Engineer: The target is a VRR-NUC domain-containing protein, possibly a single domain of it: MRTEKDIENYLKKKTKGLCLKFTSPGTIGVPDRIVVMNTGTFFVEVKAPGKKPRPSQVAMHKKIKEAGQHVWVVDSYESVDMALKEMENWV

The starting binder is this nanobody: QVQLQESGGGLVQAGGSLRLSCTTSGFTYKDTGFSWFRQAPGEEREFVGAIDVVEGYGDYADSVKGRFTISRDNAKNTFYLQMNSLKTEDTAVYYCAKGPGSISTRNPKEYRYWGQGTQVTVSS

Predicted starting complex, target first:
Amino acid sequence: MRTEKDIENYLKKKTKGLCLKFTSPGTIGVPDRIVVMNTGTFFVEVKAPGKKPRPSQVAMHKKIKEAGQHVWVVDSYESVDMALKEMENWV
Amino acid sequence: QVQLQESGGGLVQAGGSLRLSCTTSGFTYKDTGFSWFRQAPGEEREFVGAIDVVEGYGDYADSVKGRFTISRDNAKNTFYLQMNSLKTEDTAVYYCAKGPGSISTRNPKEYRYWGQGTQVTVSS
Repeated sequence: MRTEKDIENYLKKKTKGLCLKFTSPGTIGVPDRIVVMNTGTFFVEVKAPGKKPRPSQVAMHKKIKEAGQHVWVVDSYESVDMALKEMENWV
Repeated sequence: QVQLQESGGGLVQAGGSLRLSCTTSGFTYKDTGFSWFRQAPGEEREFVGAIDVVEGYGDYADSVKGRFTISRDNAKNTFYLQMNSLKTEDTAVYYCAKGPGSISTRNPKEYRYWGQGTQVTVSS
């Protein structure tokens, strides 16, 4: 059975670039990771399979989106692959 | 390749119901933002409603709230728009759209992938 850590490790392994831990002391709900690649910089929230972001995370993801940036929520190897494919093809 | 295809449009009398389908390929539903838009002749595309992995339930335009419901069937790679209590002002071409990332927005310019549309005509 896959854990959140397994999914996060897969994301790190499959990223063609940097997959950095993102923290913002004093700010609740920031995404777990910043992915930096030649197409841009992207935010990723990692969850255990079938789990959804907490309300504080949802609120933060919407603020990031309103600021013109994008957040991917991944909870499986497949969702990681699809997220990275979208980032790699970013225009 | 990400592909979206709407179906289920047609002619319906006011007060009636219709269910639209959006079949998809090339992405996983639970990991993406998904929205319905509509466009009447001579007008810009208008947000109808969204469902995404972040919120767990749909967000709807005020004009359709309580009458329209978005749902999905992950096994069939299909999103649905259930439209009840239809009005003549609901007449439009309906589009499904996938945005980048997992967060839906109301702004059609932020969506990368669109279906070809399905016509809904509501007669009085």

Where do they meet?

Analyst: Numbering each chain sequentially, the binder's CDR3 lies against the target strand from His70 to Val73. Flanking it are target His61, Lys62 and Lys65 on one helix, and Glu86 and Trp90 around the end of another. CDR1 reaches target Asp75, Glu78 and Met82, while CDR2 meets Val58. All structures and mutation effects here are inferred from computational predictions, not measured.

Engineer: What happens when binder Asp31 goes to Phe and Arg112 to Ser?

Analyst: The pair is predicted to be neutral, so the starting design remains the reference, our best so far. Phe31 removes a negative charge beside target Asp75 and packs against Lys52, Pro53 and Val73, but Ser112 gives up arginine's contact with target Trp90. The effects may cancel.

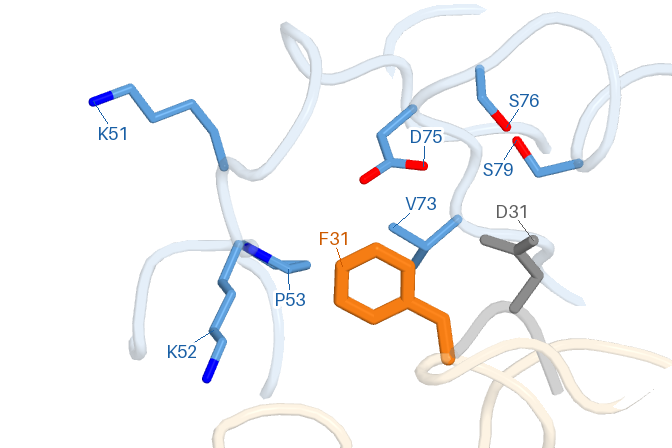
Asp31 to Phe, with the old side chain gray, the new one orange, and target residues including Lys52, Pro53 and Asp75 blue. Dashes in these pictures mark polar contacts in a single prediction; only those that persist from model to model count as bonds in the text.

Engineer: And Pro100 to Leu with Gly101 to Ser?

Analyst: That is expected to reduce affinity sharply. Pro100 rests on target Trp90 and Gly101 makes a backbone hydrogen bond to Glu86, whereas the variant cannot be placed reliably. The loop may need glycine's backbone freedom, though the mutations are not separated.

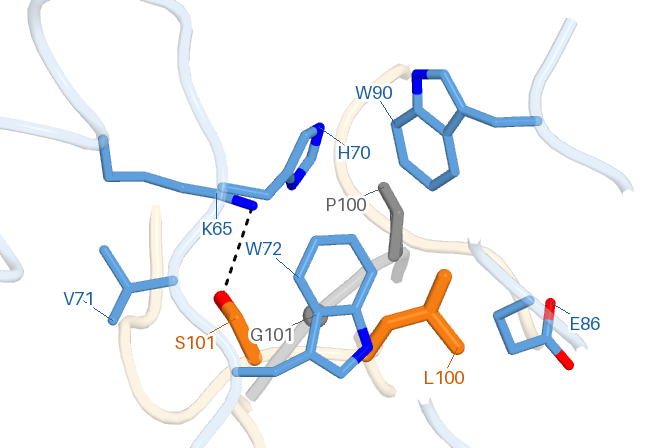
Pro100 to Leu and Gly101 to Ser, near target Trp72, Glu86 and Trp90.

Engineer: What about Pro100 to Phe with Arg112 to Ser?

Analyst: This is predicted to be beneficial and becomes the reference. Ser112 loses target Trp90, but Phe100 keeps it, adds Phe42, His70, Trp72 and Glu86, and makes a backbone hydrogen bond to Lys65. A larger hydrophobic residue plausibly fills this aromatic patch better. Binder Asp52 also gains a salt bridge to target Lys62.

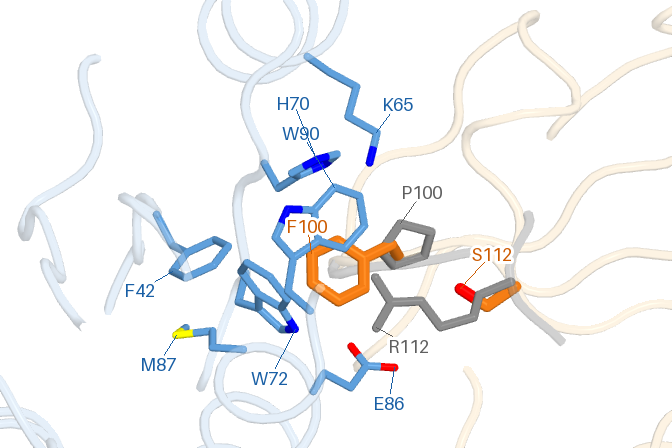
Pro100 to Phe and Arg112 to Ser, with target Phe42, His70, Trp72 and Trp90.

Engineer: From there, Asp31 to Phe and Gly99 to Val?

Analyst: Together they are expected to enhance affinity, and both carry forward. Phe31 again replaces a likely repulsion from target Asp75 with packing on Lys52, Pro53, Val73 and Asp75. Val99, like the glycine, only grazes the target, so any contribution from it may come through loop shape.

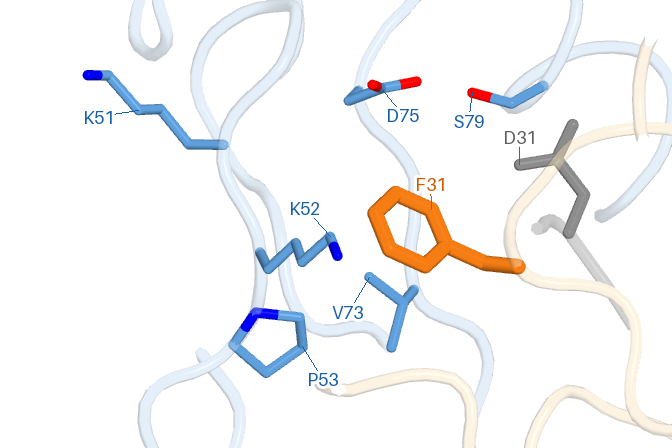
Asp31 to Phe, beside target Lys52, Pro53, Val73 and Asp75.

Engineer: How do Lys30 to Leu, Val53 to Asp and Ser102 to Tyr fare?

Analyst: They are predicted to be beneficial, giving a new reference. Tyr102 keeps serine's backbone pairing with target Val71 and its packing on Trp72 and Val73. It loses a hydrogen bond to Val73 but gains one to His61, against which it also packs. Leu30 forfeits a salt bridge to target Asp75, and binder position 53 has no stable contact before or after. The contacts point to tyrosine, without isolating it.

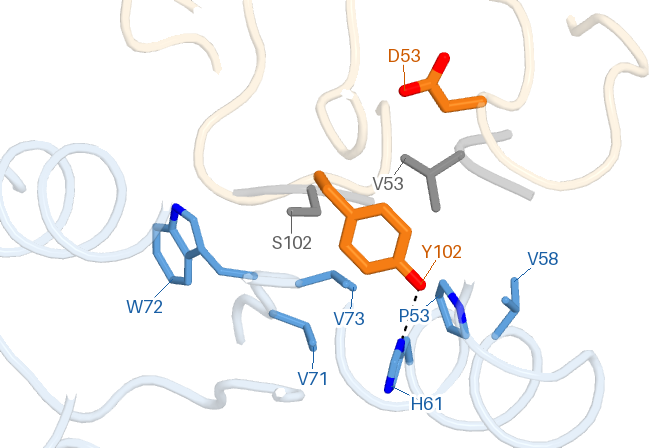
Ser102 to Tyr and Val53 to Asp, with target His61, Val71, Trp72 and Val73.

Engineer: Suppose Glu55 goes to Leu and Tyr102 to Leu.

Analyst: Expected affinity falls steeply. Leu102 retains the backbone pairing with target Val71 but loses Trp72 and the His61 hydrogen bond, suggesting that hydrophobicity alone is insufficient. Binder position 55 loses its glancing contact with target Val58 and Lys62, and the bonds from binder Asp52 to Lys62 and Phe100 to Lys65 disappear.

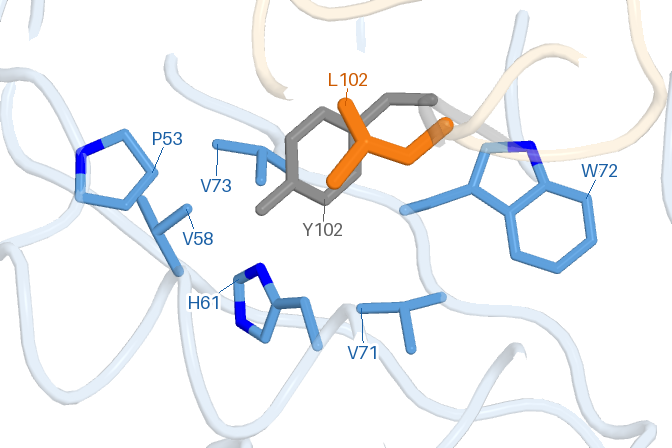
Tyr102 to Leu, beside target His61, Val71 and Trp72.

Engineer: What of Ile103 to Gly with Thr105 to Pro?

Analyst: The prediction is strongly deleterious, with no dependable binding arrangement. In the reference, Ile103 lies against target His61, Lys62 and Lys65, and Thr105 against Lys65. Glycine removes a side chain and proline constrains the backbone, so either could unsettle this grip on the helix.

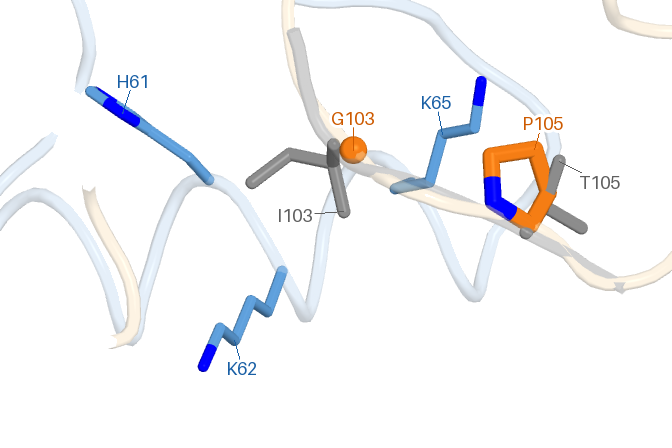
Ile103 to Gly and Thr105 to Pro, overlaid on the reference pose by target His61, Lys62 and Lys65.

Engineer: And Glu55 to Leu with Asn107 to Pro?

Analyst: This trial is expected to reduce affinity greatly, and the binder's position becomes uncertain. Contacts explain little: Glu55 only brushes the target and Asn107 has no consistent partner. Lost charge or a distorted CDR3 might be responsible.

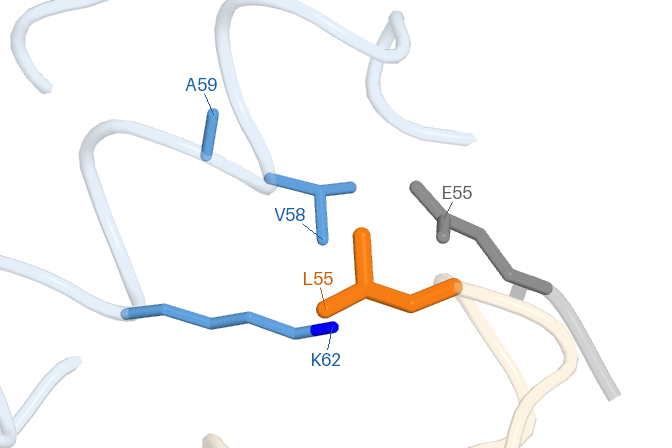
Glu55 to Leu, overlaid on the reference pose near target Val58, Ala59 and Lys62.

Engineer: What does Tyr102 to Leu do alongside Lys109 to Gly?

Analyst: The combination is predicted to be highly deleterious, leaving no trustworthy complex. Leucine lacks the ring and hydroxyl that tyrosine offers target His61. Lys109 merely skims target Trp90, though glycine there could loosen the loop.

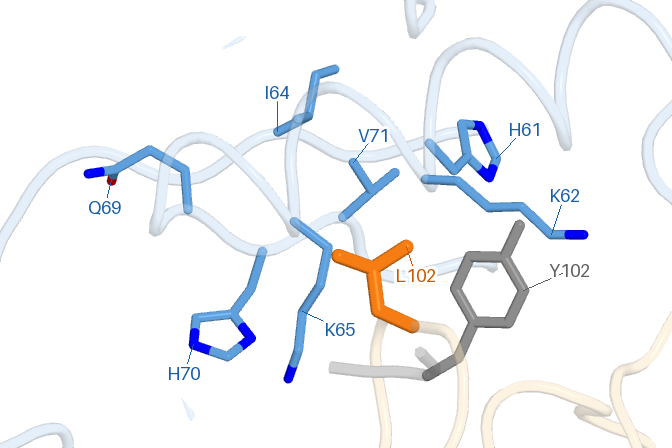
Tyr102 to Leu, with target His61, Lys65, His70 and Val71.

Engineer: And Tyr102 to Leu with Ile103 to Gly?

Analyst: A large loss of affinity is expected. These neighbours together span the target strand and the His61 helix, and trimming both probably weakens the centre of the interface. The new contacts cannot be assigned.

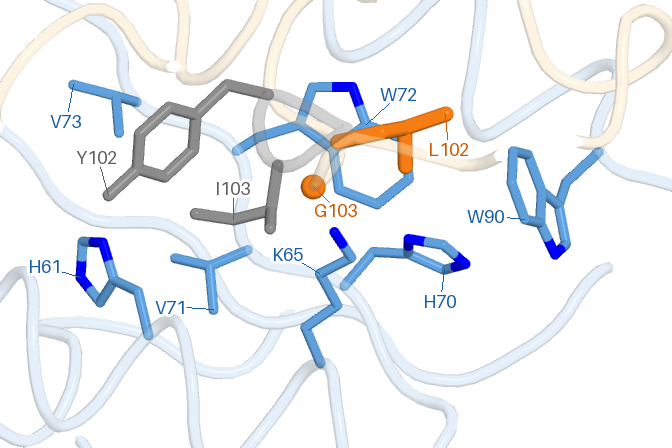
Tyr102 to Leu and Ile103 to Gly, near target His61, Lys65 and Trp72.

Engineer: How about Ile103 to Gly with Tyr111 to Val?

Analyst: That too is predicted to be strongly deleterious, without a clear placement. Glycine cannot reproduce isoleucine's packing on the target helix. Tyr111 makes no lasting target contact, but might support the binder's own loop.

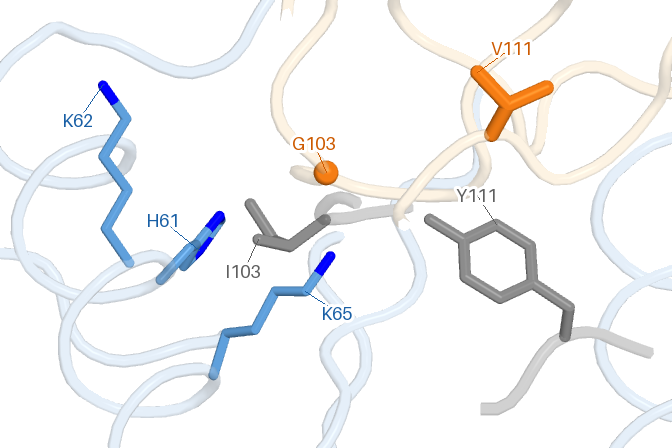
Ile103 to Gly and Tyr111 to Val, with target His61, Lys62 and Lys65.

Engineer: What follows from Thr32 to Ser, Tyr102 to Leu and Glu110 to Ser?

Analyst: They are expected to reduce affinity substantially, and the binding geometry is unresolved. Besides the tyrosine ring, they remove the charge that pairs Glu110 with target Lys65. Thr32 has no regular target contact to lose.

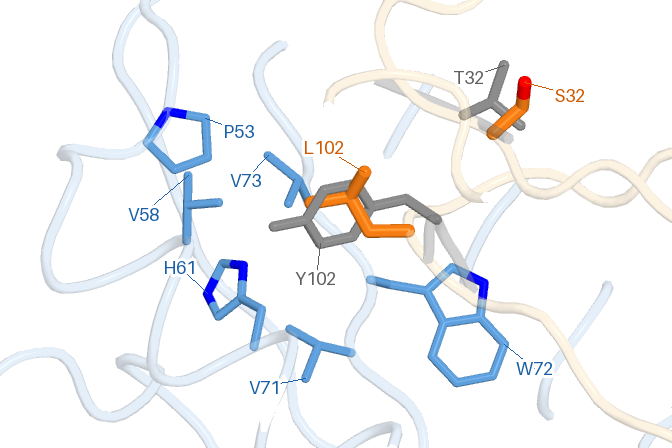
Tyr102 to Leu and Thr32 to Ser, with target Pro53, His61 and Val73.

Engineer: And Phe100 to Leu with Glu110 to Tyr?

Analyst: This pair is expected to enhance affinity and becomes the reference. Leu100 keeps target His70, Trp72, Glu86, Trp90 and the backbone bond to Lys65, while releasing Phe42 and Met87. Tyr110 trades the Lys65 salt bridge for packing on target His70. Binder Phe27 and Asp52 also lose contacts, so the gain is not obvious from the interface, though leucine and tyrosine may fit the aromatic patch well together. Leucine's acceptability here casts suspicion on Ser101 in the earlier Leu100 trial.

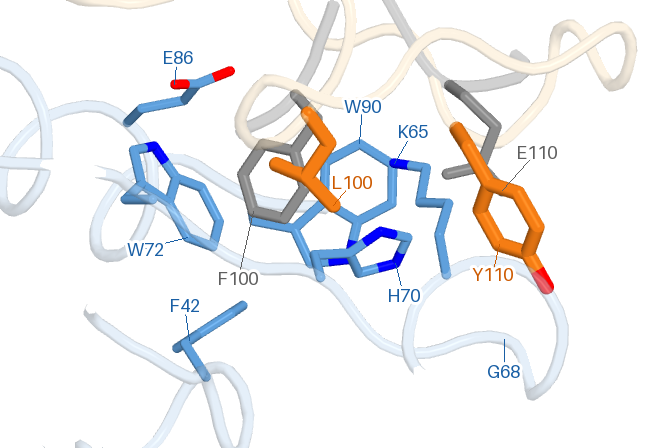
Phe100 to Leu and Glu110 to Tyr, by target Lys65, His70, Trp72 and Trp90.

Engineer: What about Asp53 to Ser, Glu55 to Leu and Tyr110 to Ser?

Analyst: The predicted effect is severely deleterious, with no reliable fit. In the current reference, Glu55 forms a salt bridge with target Lys62, which leucine cannot make. Ser110 lacks the ring that meets target His70, while Asp53 has no firm partner.

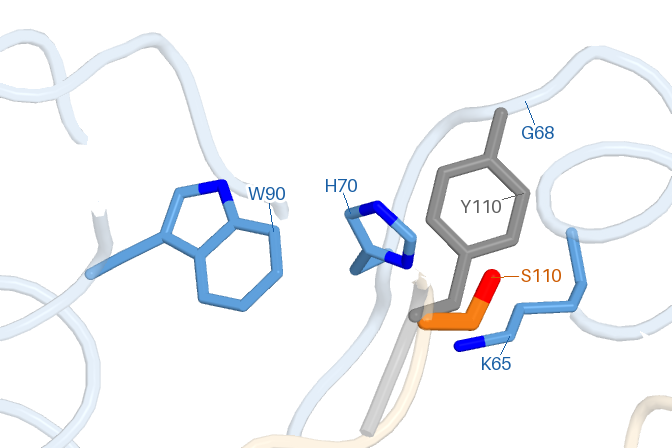
Tyr110 to Ser, overlaid on the reference pose near target Lys65, Gly68 and His70.

Engineer: And Glu55 to Leu with Leu100 to Phe?

Analyst: These are predicted to be deleterious. Phe100 regains target Phe42 and Met87, and Leu55 swaps the Lys62 salt bridge for packing on Val58. Binder Phe27 and Asp52 recover their contacts, but Tyr29 loses target Glu78, and Leu30 loses Ser79 and Met82. The losses apparently outweigh the gains.

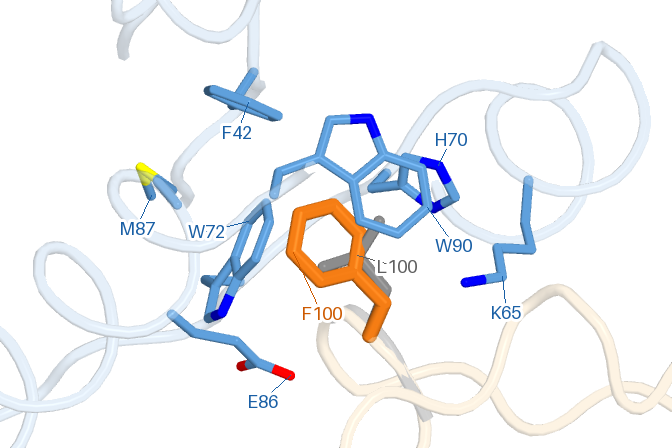
Leu100 to Phe, among target Phe42, Trp72, Met87 and Trp90.

Engineer: How does Tyr29 to Ser with Tyr102 to Thr compare?

Analyst: Affinity is expected to drop markedly, and no convincing complex emerges. Tyr29 covers target Glu78 and Met82, while Tyr102 bridges His61 and the strand. Both replacements keep a hydroxyl but probably lack the necessary reach and surface.

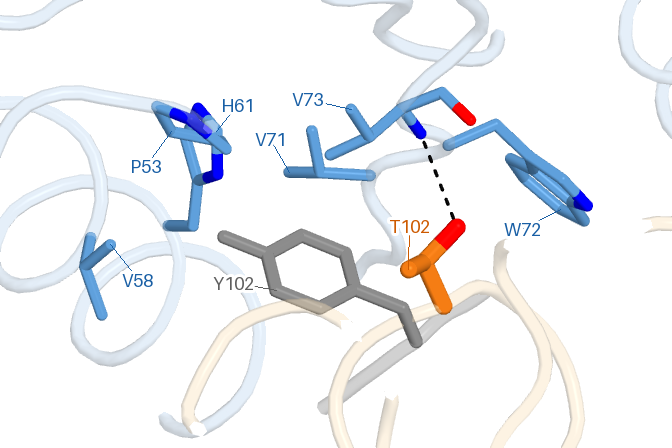
Tyr102 to Thr, beside target His61, Val71, Trp72 and Val73.

Engineer: What about Tyr29 to Ile, Glu55 to Leu and Ile103 to Gly?

Analyst: The set is predicted to be very deleterious. Ile29 loses target Glu78 and Met82, Leu55 loses Lys62, and Gly103 keeps only a faint touch on Lys65. Binder Leu30 and Lys98 also shed packing, so all three loops seem affected, despite a new backbone hydrogen bond from Asp53 to target Lys52.

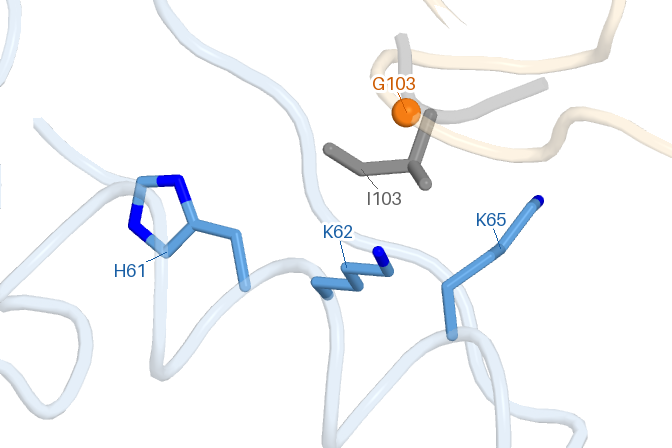
Ile103 to Gly, facing target His61, Lys62 and Lys65.

Engineer: And Tyr29 to Asn, Glu55 to Tyr and Ile103 to Trp?

Analyst: They are expected to reduce affinity heavily, with no settled orientation. Asn29 offers target Met82 less surface, Tyr55 cannot form the Lys62 salt bridge, and Trp103 may be too bulky against the helix. Their separate effects are unknown.

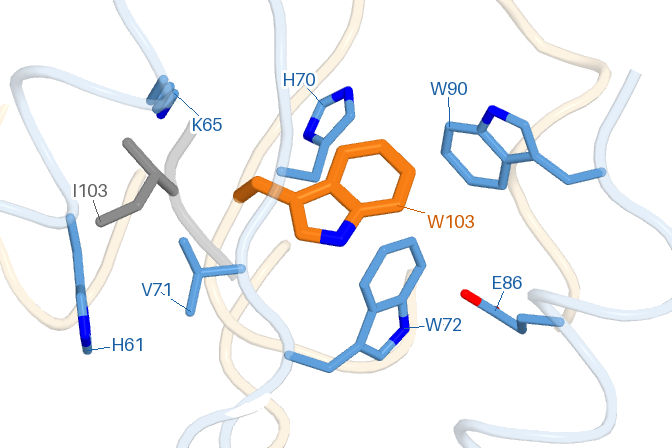
Ile103 to Trp, with target His61, Lys65, His70 and Trp72.

Engineer: Which design comes out best overall?

Analyst: The reference that acquires Leu100 and Tyr110, which has a confidently modelled interface and is predicted to be far better than the start: QVQLQESGGGLVQAGGSLRLSCTTSGFTYLFTGFSWFRQAPGEEREFVGAIDDVEGYGDYADSVKGRFTISRDNAKNTFYLQMNSLKTEDTAVYYCAKVLGYISTRNPKYYSYWGQGTQVTVSS

It carries Lys30 to Leu, Asp31 to Phe, Val53 to Asp, Gly99 to Val, Pro100 to Leu, Ser102 to Tyr, Glu110 to Tyr and Arg112 to Ser.

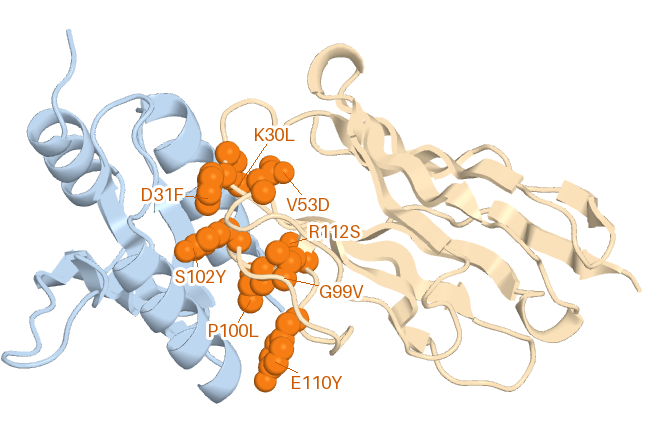
The final complex, with the target pale blue, the binder pale orange and the changed side chains as orange spheres.

Engineer: So what does this target want from a binder?

Analyst: The predictions favor a CDR3 that pairs its backbone with target Val71 and packs on either side. That means tyrosine at 102 for target His61 and the strand, isoleucine at 103 along the helix, and a sizeable hydrophobic residue at 100 against target Trp72 and Trp90, best as leucine with Tyr110 on His70.

Around that core, they favor aromatic or aliphatic CDR1 residues, with Tyr29 and Leu30 over target Met82 and Phe31 by target Pro53 and Val73. They also favor complementary charges, binder Glu55 for target Lys62 and binder Lys98 for target Glu86.

They disfavor shrinking binder Tyr29 or Tyr102, putting glycine or tryptophan at 103, and removing the charge at 55. Replacing Gly101 or adding proline at 105 or 107 also looks risky. Since every trial combines mutations, each single-position preference remains an inference.